Target: Type IV secretion system protein, possibly a single domain of it: MPAAVAGLLSVVAERGGACLVAGPRGAGKTTTLGALLWELPHEVRTILIEDTPELPAASLQSDGRDVQALRTASGDGPSVNATEALRTALRLGEGALAVGEVRGEEASVLYEAMRVGGGDGAVLGTIHGNGPNAVQERLVSDLGVPVQSFAVTDLVVTLAPPTSEHGRGIASIAEIVSHSDDVTFEMLYERNGSTATATGRLERGNSRLVESLAAPGESYAEVLDAIETRTEQFEESVAVKTRGNEPHTDEVQP

Starting nanobody (VHH), numbered sequentially rather than by an antibody scheme: DVQLQESGGGSVQAGGSLTLSCTASGLRFGYYSYGWYRQAPGKERELIATIISPTSTKYKDSVQGRFIITRDNTGDNTKSTVTLQMNRLKPEDTAVYYCNTYRYRNKEETWGQGTRVTVSS

Folding the sequences together gives this model.
């Protein structure tokens, strides 16, 4: 993941944005969602909803974070379905919400809660779909989410599978721009070869997402500065790790 | 719902210091920014200090270096105390001071009732 993309997603997660990670099976959606959970403010309570425990709940809890995992199942034994788990999370008034995969009736409940402001923090999830148009079709056409509810989504991050021409990675990052009865997708990042590169929409001052992330008294440019600051922190972290991981030394020892 | 109560206002001579306190209760486990505004007689309310995120603050130029906003959230995420330390006060700082919270998710602002600060020459 490019440091600039990580910086953007970190600020979105920190400021309570709604983000879907999309892609086919094996594209790395759950891994990407797990990384985003680490970007949530440490003080924010997070409810994880998943049927198979793949997200790093135990690691986050060991870091002192208030994380509660609700496991769903369609099997025998004491469990709840995804819709019931989600309603429980919303009644508790929890800060951030992460849904391991959005695929059924819970989509309508999730989006209705997001539209009326039921959750206070970030809403993160994965969904099958090759790009934002496929995600819209699945949520709106297949699962019955109203377009106006879907429009509350801030970002669709689309992942490319390992079998793609340039391998696994970010294929695109789109923001959603709503119109009276429809939405359009405006790209913030697009894949150029093996790497996602900025389209310029952020830098030109045109991002509706950046506008929406601003606190009272904060300018568009200051939100971009916050993203750049986080980007630099990711770049510094990589540089320190590379310097400490010289191949002739410690990592090869059992 | 969120409730804010300011305290610490009063009268002080120019050059003095005051500490304003804002107790926020009924916070959800969510994302908020916190601010102090002031309204001088005959003027519009103005934003003077903001905690934008746990790592970012912003000040109006007229108070930069003299005022310090801090937040103390020890152990109970439904409550928070936001403090404005005001140093080297000037007569121009005379105003009613208001605490504000902003909830990012639904863009909802909540305001306190205000606390009066008078700085005499």
């Amino acid at each position: 993941m490019p440091a600039a993309v990580a910086g953007l997603l970190s600020v979105v997660a920190e400021r309570g944005g709604a983000c879907l990670v999309a892609g086919p099976r094996g594209a790395g959606k759950t891994t990407t969602l797990g990384a985003l959970l680490w970007e949530l403010p440490h003080e924010v309570r997070t409810i994880l909803i998943e049927d198979t425990p793949e997200l790093p709940a135990a690691s986050l809890q060991s870091d002192g974070r208030d994380v509660q995992a609700l496991r769903t199942a369609s099997g025998d034994g004491p469990s709840v379905n995804a819709t019931e788990a989600l309603r429980t999370a919303l009644r508790l008034g929890e800060g951030a919400l992460a849904v391991g995969e959005v695929r059924g009736e819970e989509a309508s409940v999730l989006y209705e809660a997001m539209r009326v402001g039921g959750g206070d923090g970030a809403v993160l999830g994965t969904i099958h779909g090759n790009g934002p148009n496929a995600v819209q079709e699945r949520l709106v056409s297949d699962l019955g989410v109203p377009v106006q509810s879907f429009a509350v989504t801030d970002l669709v991050v689309t992942l490319a599978p390992p079998t793609s021409e340039h391998g696994r990675g970010i294929a695109s990052i789109a923001e959603i721009v709503s119109h009276s009865d429809d939405v359009t997708f405006e790209m913030l990042y697009e894949r150029n070869g093996s790497t996602a590169t900025a389209t310029g929409r952020l830098e030109r001052g045109n991002s509706r997402l950046v506008e929406s992330l601003a606190a009272p008294g904060e300018s568009y440019a200051e939100v971009l500065d916050a993203i750049e600051t986080r980007t630099e922190q990711f770049e510094e972290s990589v540089a320190v790790k590379t310097r400490g991981n010289e191949p002739h030394t410690d990592e090869v020892q059992p | 719902d969120v409730q804010l109560q300011e305290s610490g206002g009063g009268s002080v001579q120019a050059g003095g210091s005051l500490t304003l306190s804002c107790t926020a209760s009924g916070l959800r486990f969510g994302y908020y920014s916190y601010g102090w505004y002031r309204q001088a007689p005959g003027k519009e309310r103005e934003l003077i200090a903001t905690i934008i995120s746990p790592t970012s603050t912003k000040y109006k130029d007229s108070v930069q270096g003299r005022f310090i906003i801090t937040r103390d959230n020890t152990g109970d995420n439904t409550k928070s105390t936001v403090t404005l330390q005001m140093n080297r006060l000037k007569p121009e700082d005379t105003a009613v001071y208001y605490c504000n919270t902003y909830r990012y998710r639904n863009k909802e602002e909540t305001w306190g009732q205000g606390t009066r600060v008078t700085v005499s020459s």

All structures and effects described here are computed predictions, not measurements.

## Design 1: R28->N

In the binder's CDR1, R28 only grazes target G118 and D120. The calculation strongly favors R28->N, which becomes the current lead. N28 lies against target V44, E94 and D120, hydrogen bonding to the E94 backbone and, through its own backbone, to D120. Binder Y32 also bonds to D120, while F29 loses its contacts with target R45 and G95. A short polar side chain probably fits these loops better than a long arginine.

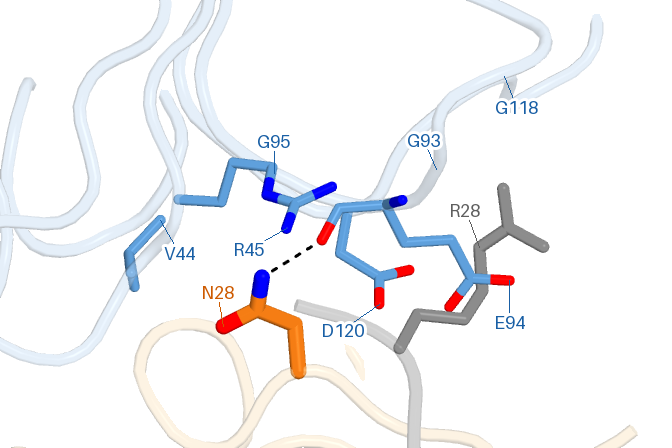
R28->N near target V44, E94 and D120, with the old side chain gray, the new one orange and target residues blue. Here and below, any dashes link polar atoms that lie close in one sampled model; a bond that most other predictions lack is treated as absent in the text.

## Design 2: I52->L

I52 in CDR2 rests against target A215 and E218. Swapping it for leucine is computed to be highly unfavorable. L52 scarcely reaches either residue, and binder N28 loses contact with target V44. The two side chains are isomers, so shape is the likely cause.

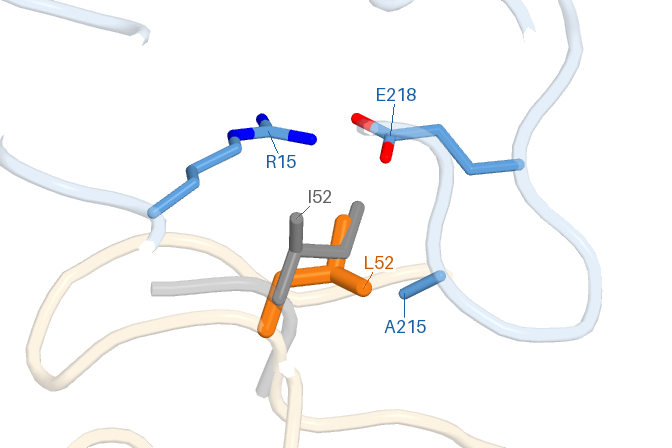
I52->L beside target R15, A215 and E218.

## Design 3: Y31->H + R105->K

Binder Y31 sits in a pocket lined by target E14, R15, G16, P41, V44, A96 and D120 to A122, and hydrogen bonds to the A13 backbone. R105 in CDR3 bonds to the backbones of target G16 and G121. The pair is disfavored by the calculation. The binder docks differently: H31 meets target L224, D225 and E228, and K105 forms salt bridges with E228 and E232. Either mutation could have undermined the original pose.

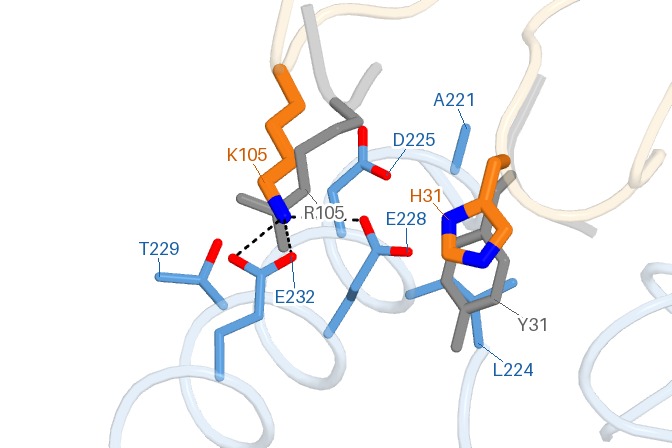
Y31->H + R105->K near target D225, E228 and E232, with the old binder laid onto the new pose.

## Design 4: I52->F

Phenylalanine replaces the binder isoleucine that contacts target A215 and E218. The calculation is essentially indifferent, and the current lead keeps I52. F52 reaches both residues, unlike leucine, which suggests that maintaining this contact matters more than side-chain size.

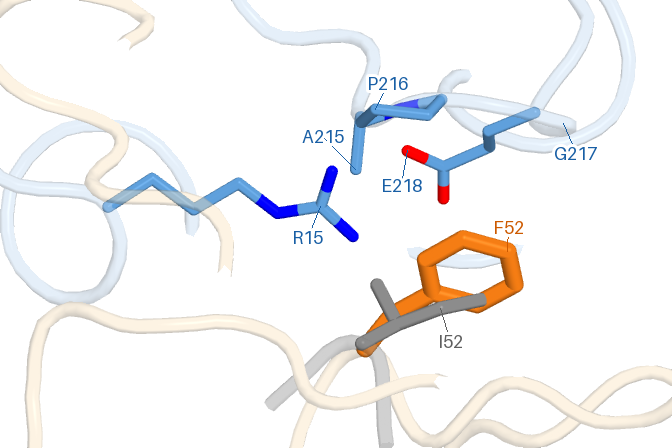
I52->F beside target A215 through E218.

## Design 5: Y31->F + Y104->F

Both binder tyrosines lose their hydroxyls: Y31 in the pocket, where it bonds to target A13, and Y104 in CDR3, which lies against target R15 and A215. This is computed to be favorable and becomes the current lead. F31 gives up the hydrogen bond but adds target L40 and G95, while F104 adds L213. Binder S53 gains a hydrogen bond to target E14. Plain rings may suit these partly nonpolar surfaces, though neither mutation can be credited alone.

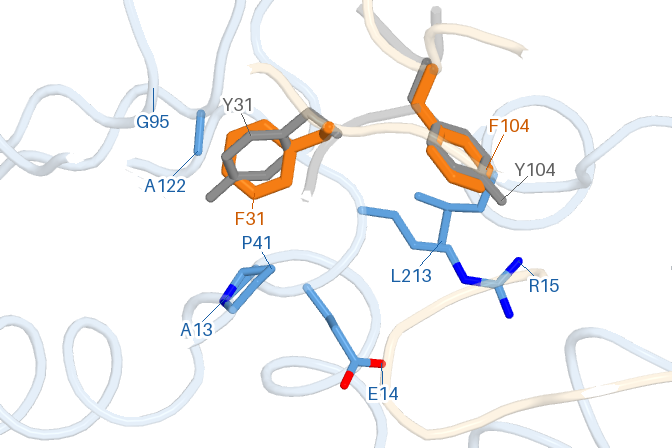
Y31->F + Y104->F among target A13, R15, P41, G95 and L213.

## Design 6: F31->W + F104->Y + K107->R

Binder F31 fills the pocket, F104 contacts target R15, L213 and A215, and K107 in CDR3 brushes target S212. The calculation disfavors the combination. W31 touches only target P41 and E43, Y104 hydrogen bonds to D154 and S212, and R107 remains peripheral. Loss of the pocket contacts plausibly outweighs the new bonds.

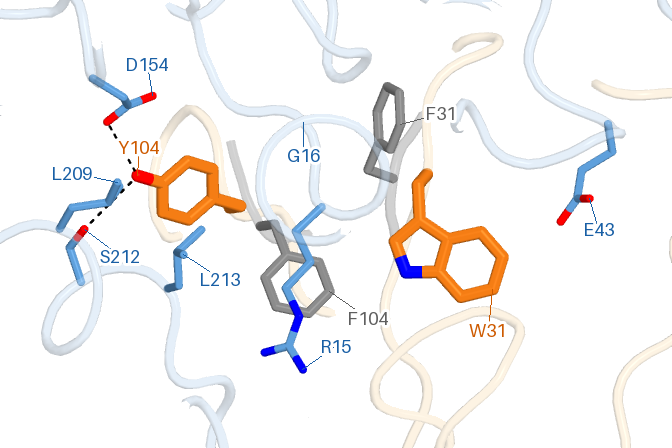
F31->W + F104->Y near target R15, E43, D154 and S212.

## Design 7: E109->Q

E109 in the binder's CDR3 makes only glancing contact with target P216. Removing its charge is computed to be about neutral, and the mutation is not kept. Q109 is just as marginal, so this position probably contributes little.

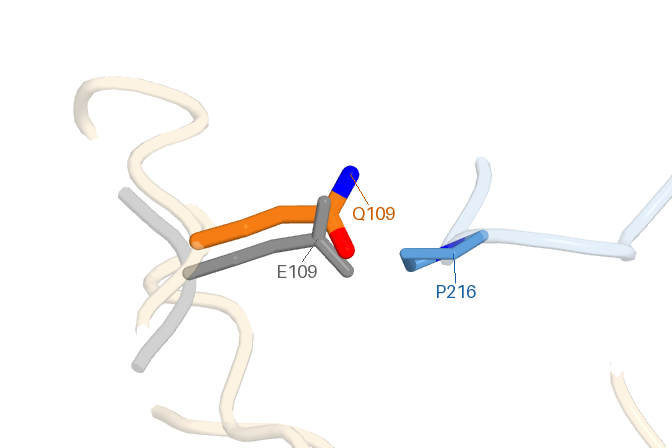
E109->Q next to target P216.

## Design 8: F31->Q

The binder's F31 ring is enclosed by target E14 to G16, L40, P41, V44, G95, G121 and A122. Glutamine here is disfavored by the calculation. Q31 hydrogen bonds to the backbones of target A13, E14, D120 and A122, but no longer touches L40 or G95. Polar bonds apparently do not make up for a well-buried ring.

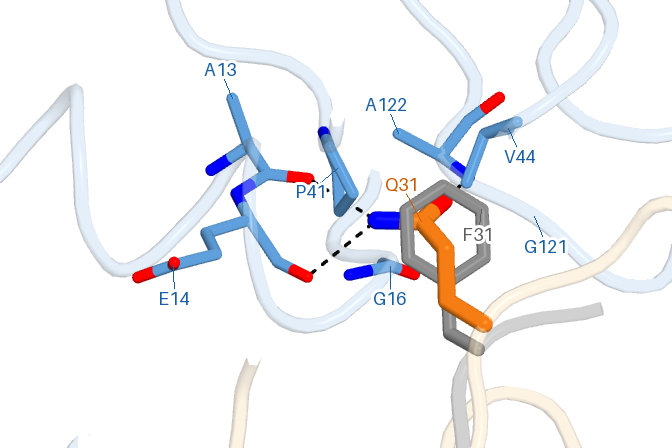
F31->Q among target A13, E14, P41, V44 and A122.

## Design 9: K107->D

This mutation reverses the charge of binder K107, which lightly touches target S212. The result is computed to be unfavorable. D107 finds no stable partner, the pose shifts, and the bond from binder S53 to target E14 disappears. An acid may be unwelcome near this largely acidic surface, though the local contacts do not explain the effect.

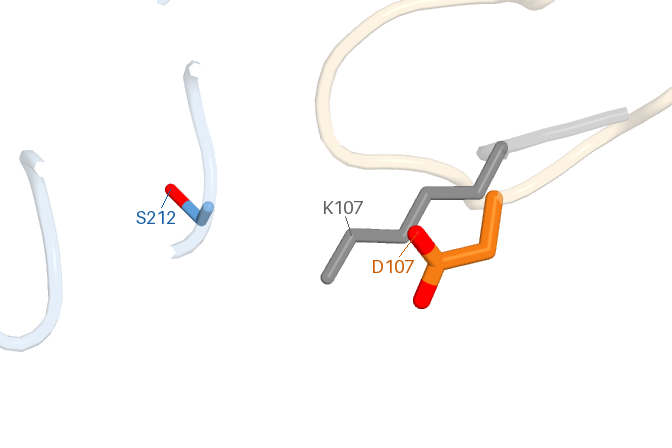
K107->D near target S212.

## Design 10: K58->R + R103->K + K107->A

K58 in CDR2 forms a salt bridge with target E222 and a hydrogen bond to the G217 backbone. R103 in CDR3 pairs with target D120, and K107 skims S212. The calculation comes out against this set. R58 retains the salt bridge but not the backbone bond, K103 pairs with both E94 and D120, and A107 makes no lasting contact. Preserving the charge pairs seems insufficient, but the cost cannot be assigned to one mutation.

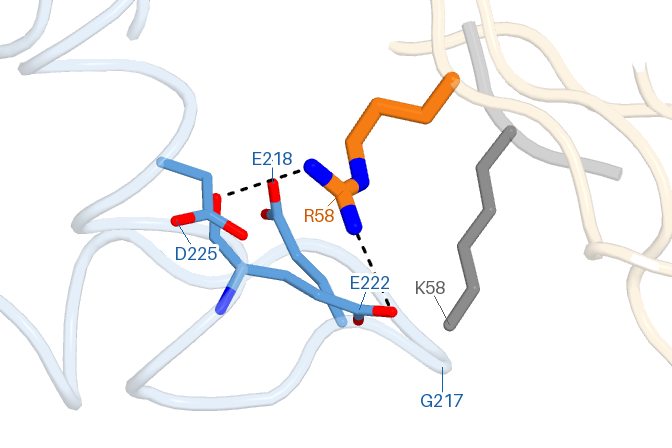
K58->R near target G217, E218, E222 and D225.

## Design 11: F31->Y + F104->W

Both binder rings grow: F31 in the pocket and F104 against target R15, L213 and A215. Together the mutations are computed to be unfavorable. Y31 regains the bond to target A13 but loses E14, L40 and G95, while W104 keeps the old contacts and adds A214. A poorer pocket fit is one possible reason, and the extra bulk at 104 is another.

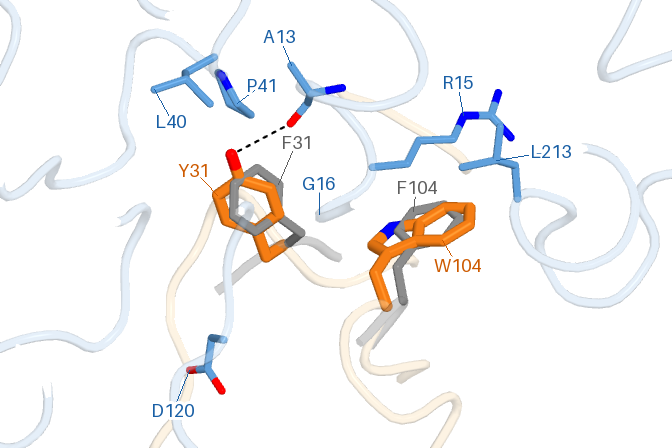
F31->Y + F104->W among target A13, R15, L40 and L213.

## Design 12: F29->S + K58->D

F29 in CDR1 leans on target R45, and binder K58 engages target G217 and E222. The calculation strongly disfavors this pair. No reliable binding arrangement emerges, so new contacts cannot be read. Placing an acid where lysine paired with E222 is a likely cause, although S29 may contribute.

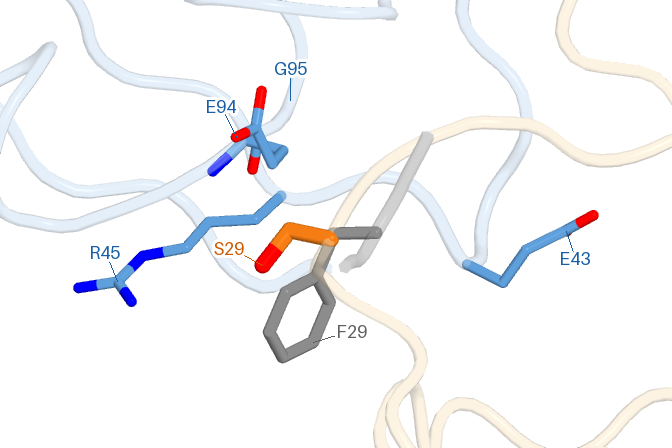
F29->S near target E43, R45, E94 and G95.

## Design 13: F31->W + T55->I

Binder F31 occupies the pocket, and T55 in CDR2 hydrogen bonds to target E14. This design is disfavored by the calculation. W31 stays in the pocket this time, though without touching target R15, L40 or G95. I55 cannot form the side-chain hydrogen bond and contacts target R230 instead. Either change could account for the decline.

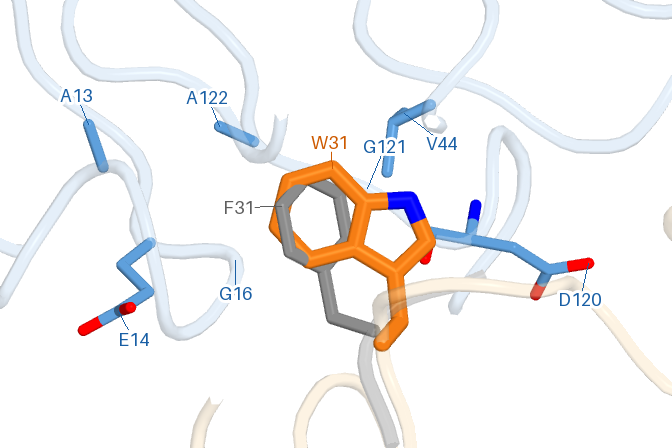
F31->W among target E14, G16, V44 and D120 to A122.

## Design 14: S33->F + K107->Y

S33 in CDR1 sits just at the edge of target A215 and P216, as binder K107 does at S212. Putting rings at both positions is computed to be very unfavorable. F33 presses against A215, while Y107 has no consistent partner. Binder I52 loses target E218, and S53 and P54 lose close contact with E14. The bulk at 33 may push CDR2 away, though it is not tested separately.

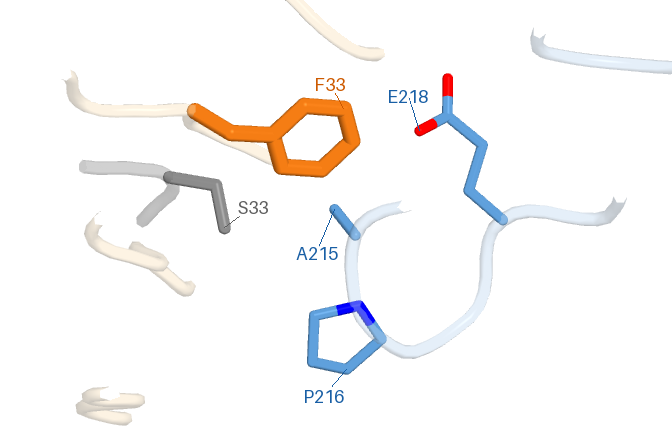
S33->F beside target A215, P216 and E218.

## Design 15: F29->P + S53->T + S56->R

Binder F29 rests on target R45. In CDR2, S53 hydrogen bonds to target E14, and S56 is in faint contact with R15. The trio is favored by the calculation and becomes the current lead. R56 forms a salt bridge with target D225 and lies against A226, despite the like charge of nearby R15. T53 contacts E14 and R15, P29 just reaches E43, and binder Y102 gains a bond to the target A214 backbone. The salt bridge is a plausible source of the gain, but the three effects cannot be separated.

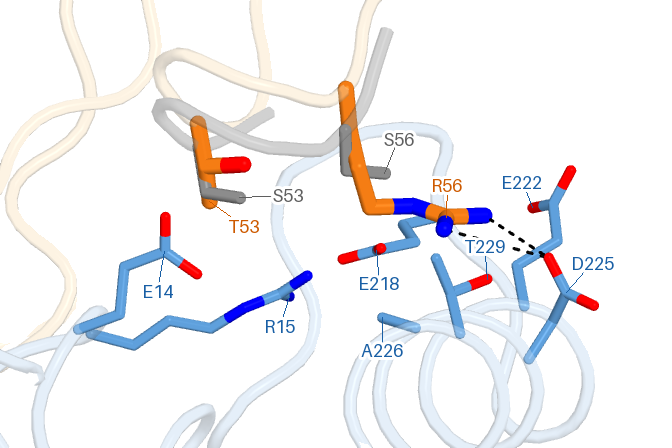
S56->R + S53->T near target E14, R15, D225 and A226.

## What the predictions favor

Design 15 is the best overall and is strongly favored over the start, with a confidently predicted interface. It carries R28->N + F29->P + Y31->F + S53->T + S56->R + Y104->F.

Final sequence: DVQLQESGGGSVQAGGSLTLSCTASGLNPGFYSYGWYRQAPGKERELIATIITPTRTKYKDSVQGRFIITRDNTGDNTKSTVTLQMNRLKPEDTAVYYCNTYRFRNKEETWGQGTRVTVSS

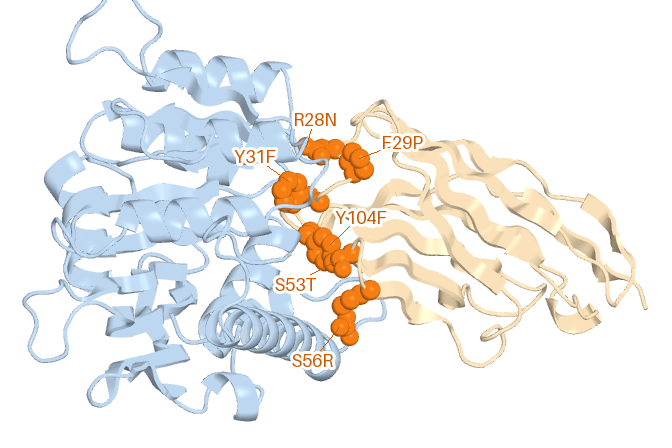
The whole final complex, with the target pale blue, the binder pale orange and the side chains that differ from the start as orange spheres.

The predictions favor a binder that fills the pocket around target G16, L40, P41, V44 and A122 with phenylalanine at 31. Glutamine there is disfavored on its own, and histidine and tryptophan appear only in disfavored combinations. Nearby, a short polar N28 against target E94 gives the clearest single improvement, while the ring at 29 appears dispensable.

Along target L213 to E218, the favored design uses nonpolar contacts: F104, Y102 and isoleucine at 52, where phenylalanine does about as well. Around these, basic binder residues meet target acids, with R56 at D225, K58 at E222, R71 at E43, R103 at D120 and R105 at D154. Binder K107 bonds to the target S212 backbone.

The calculations argue against leucine at 52 and aspartate at 107 and, less certainly, against an acid at 58 or a bulky ring at 33. Extra hydrogen bonds are not predicted to improve binding when they come at the expense of filling the pocket.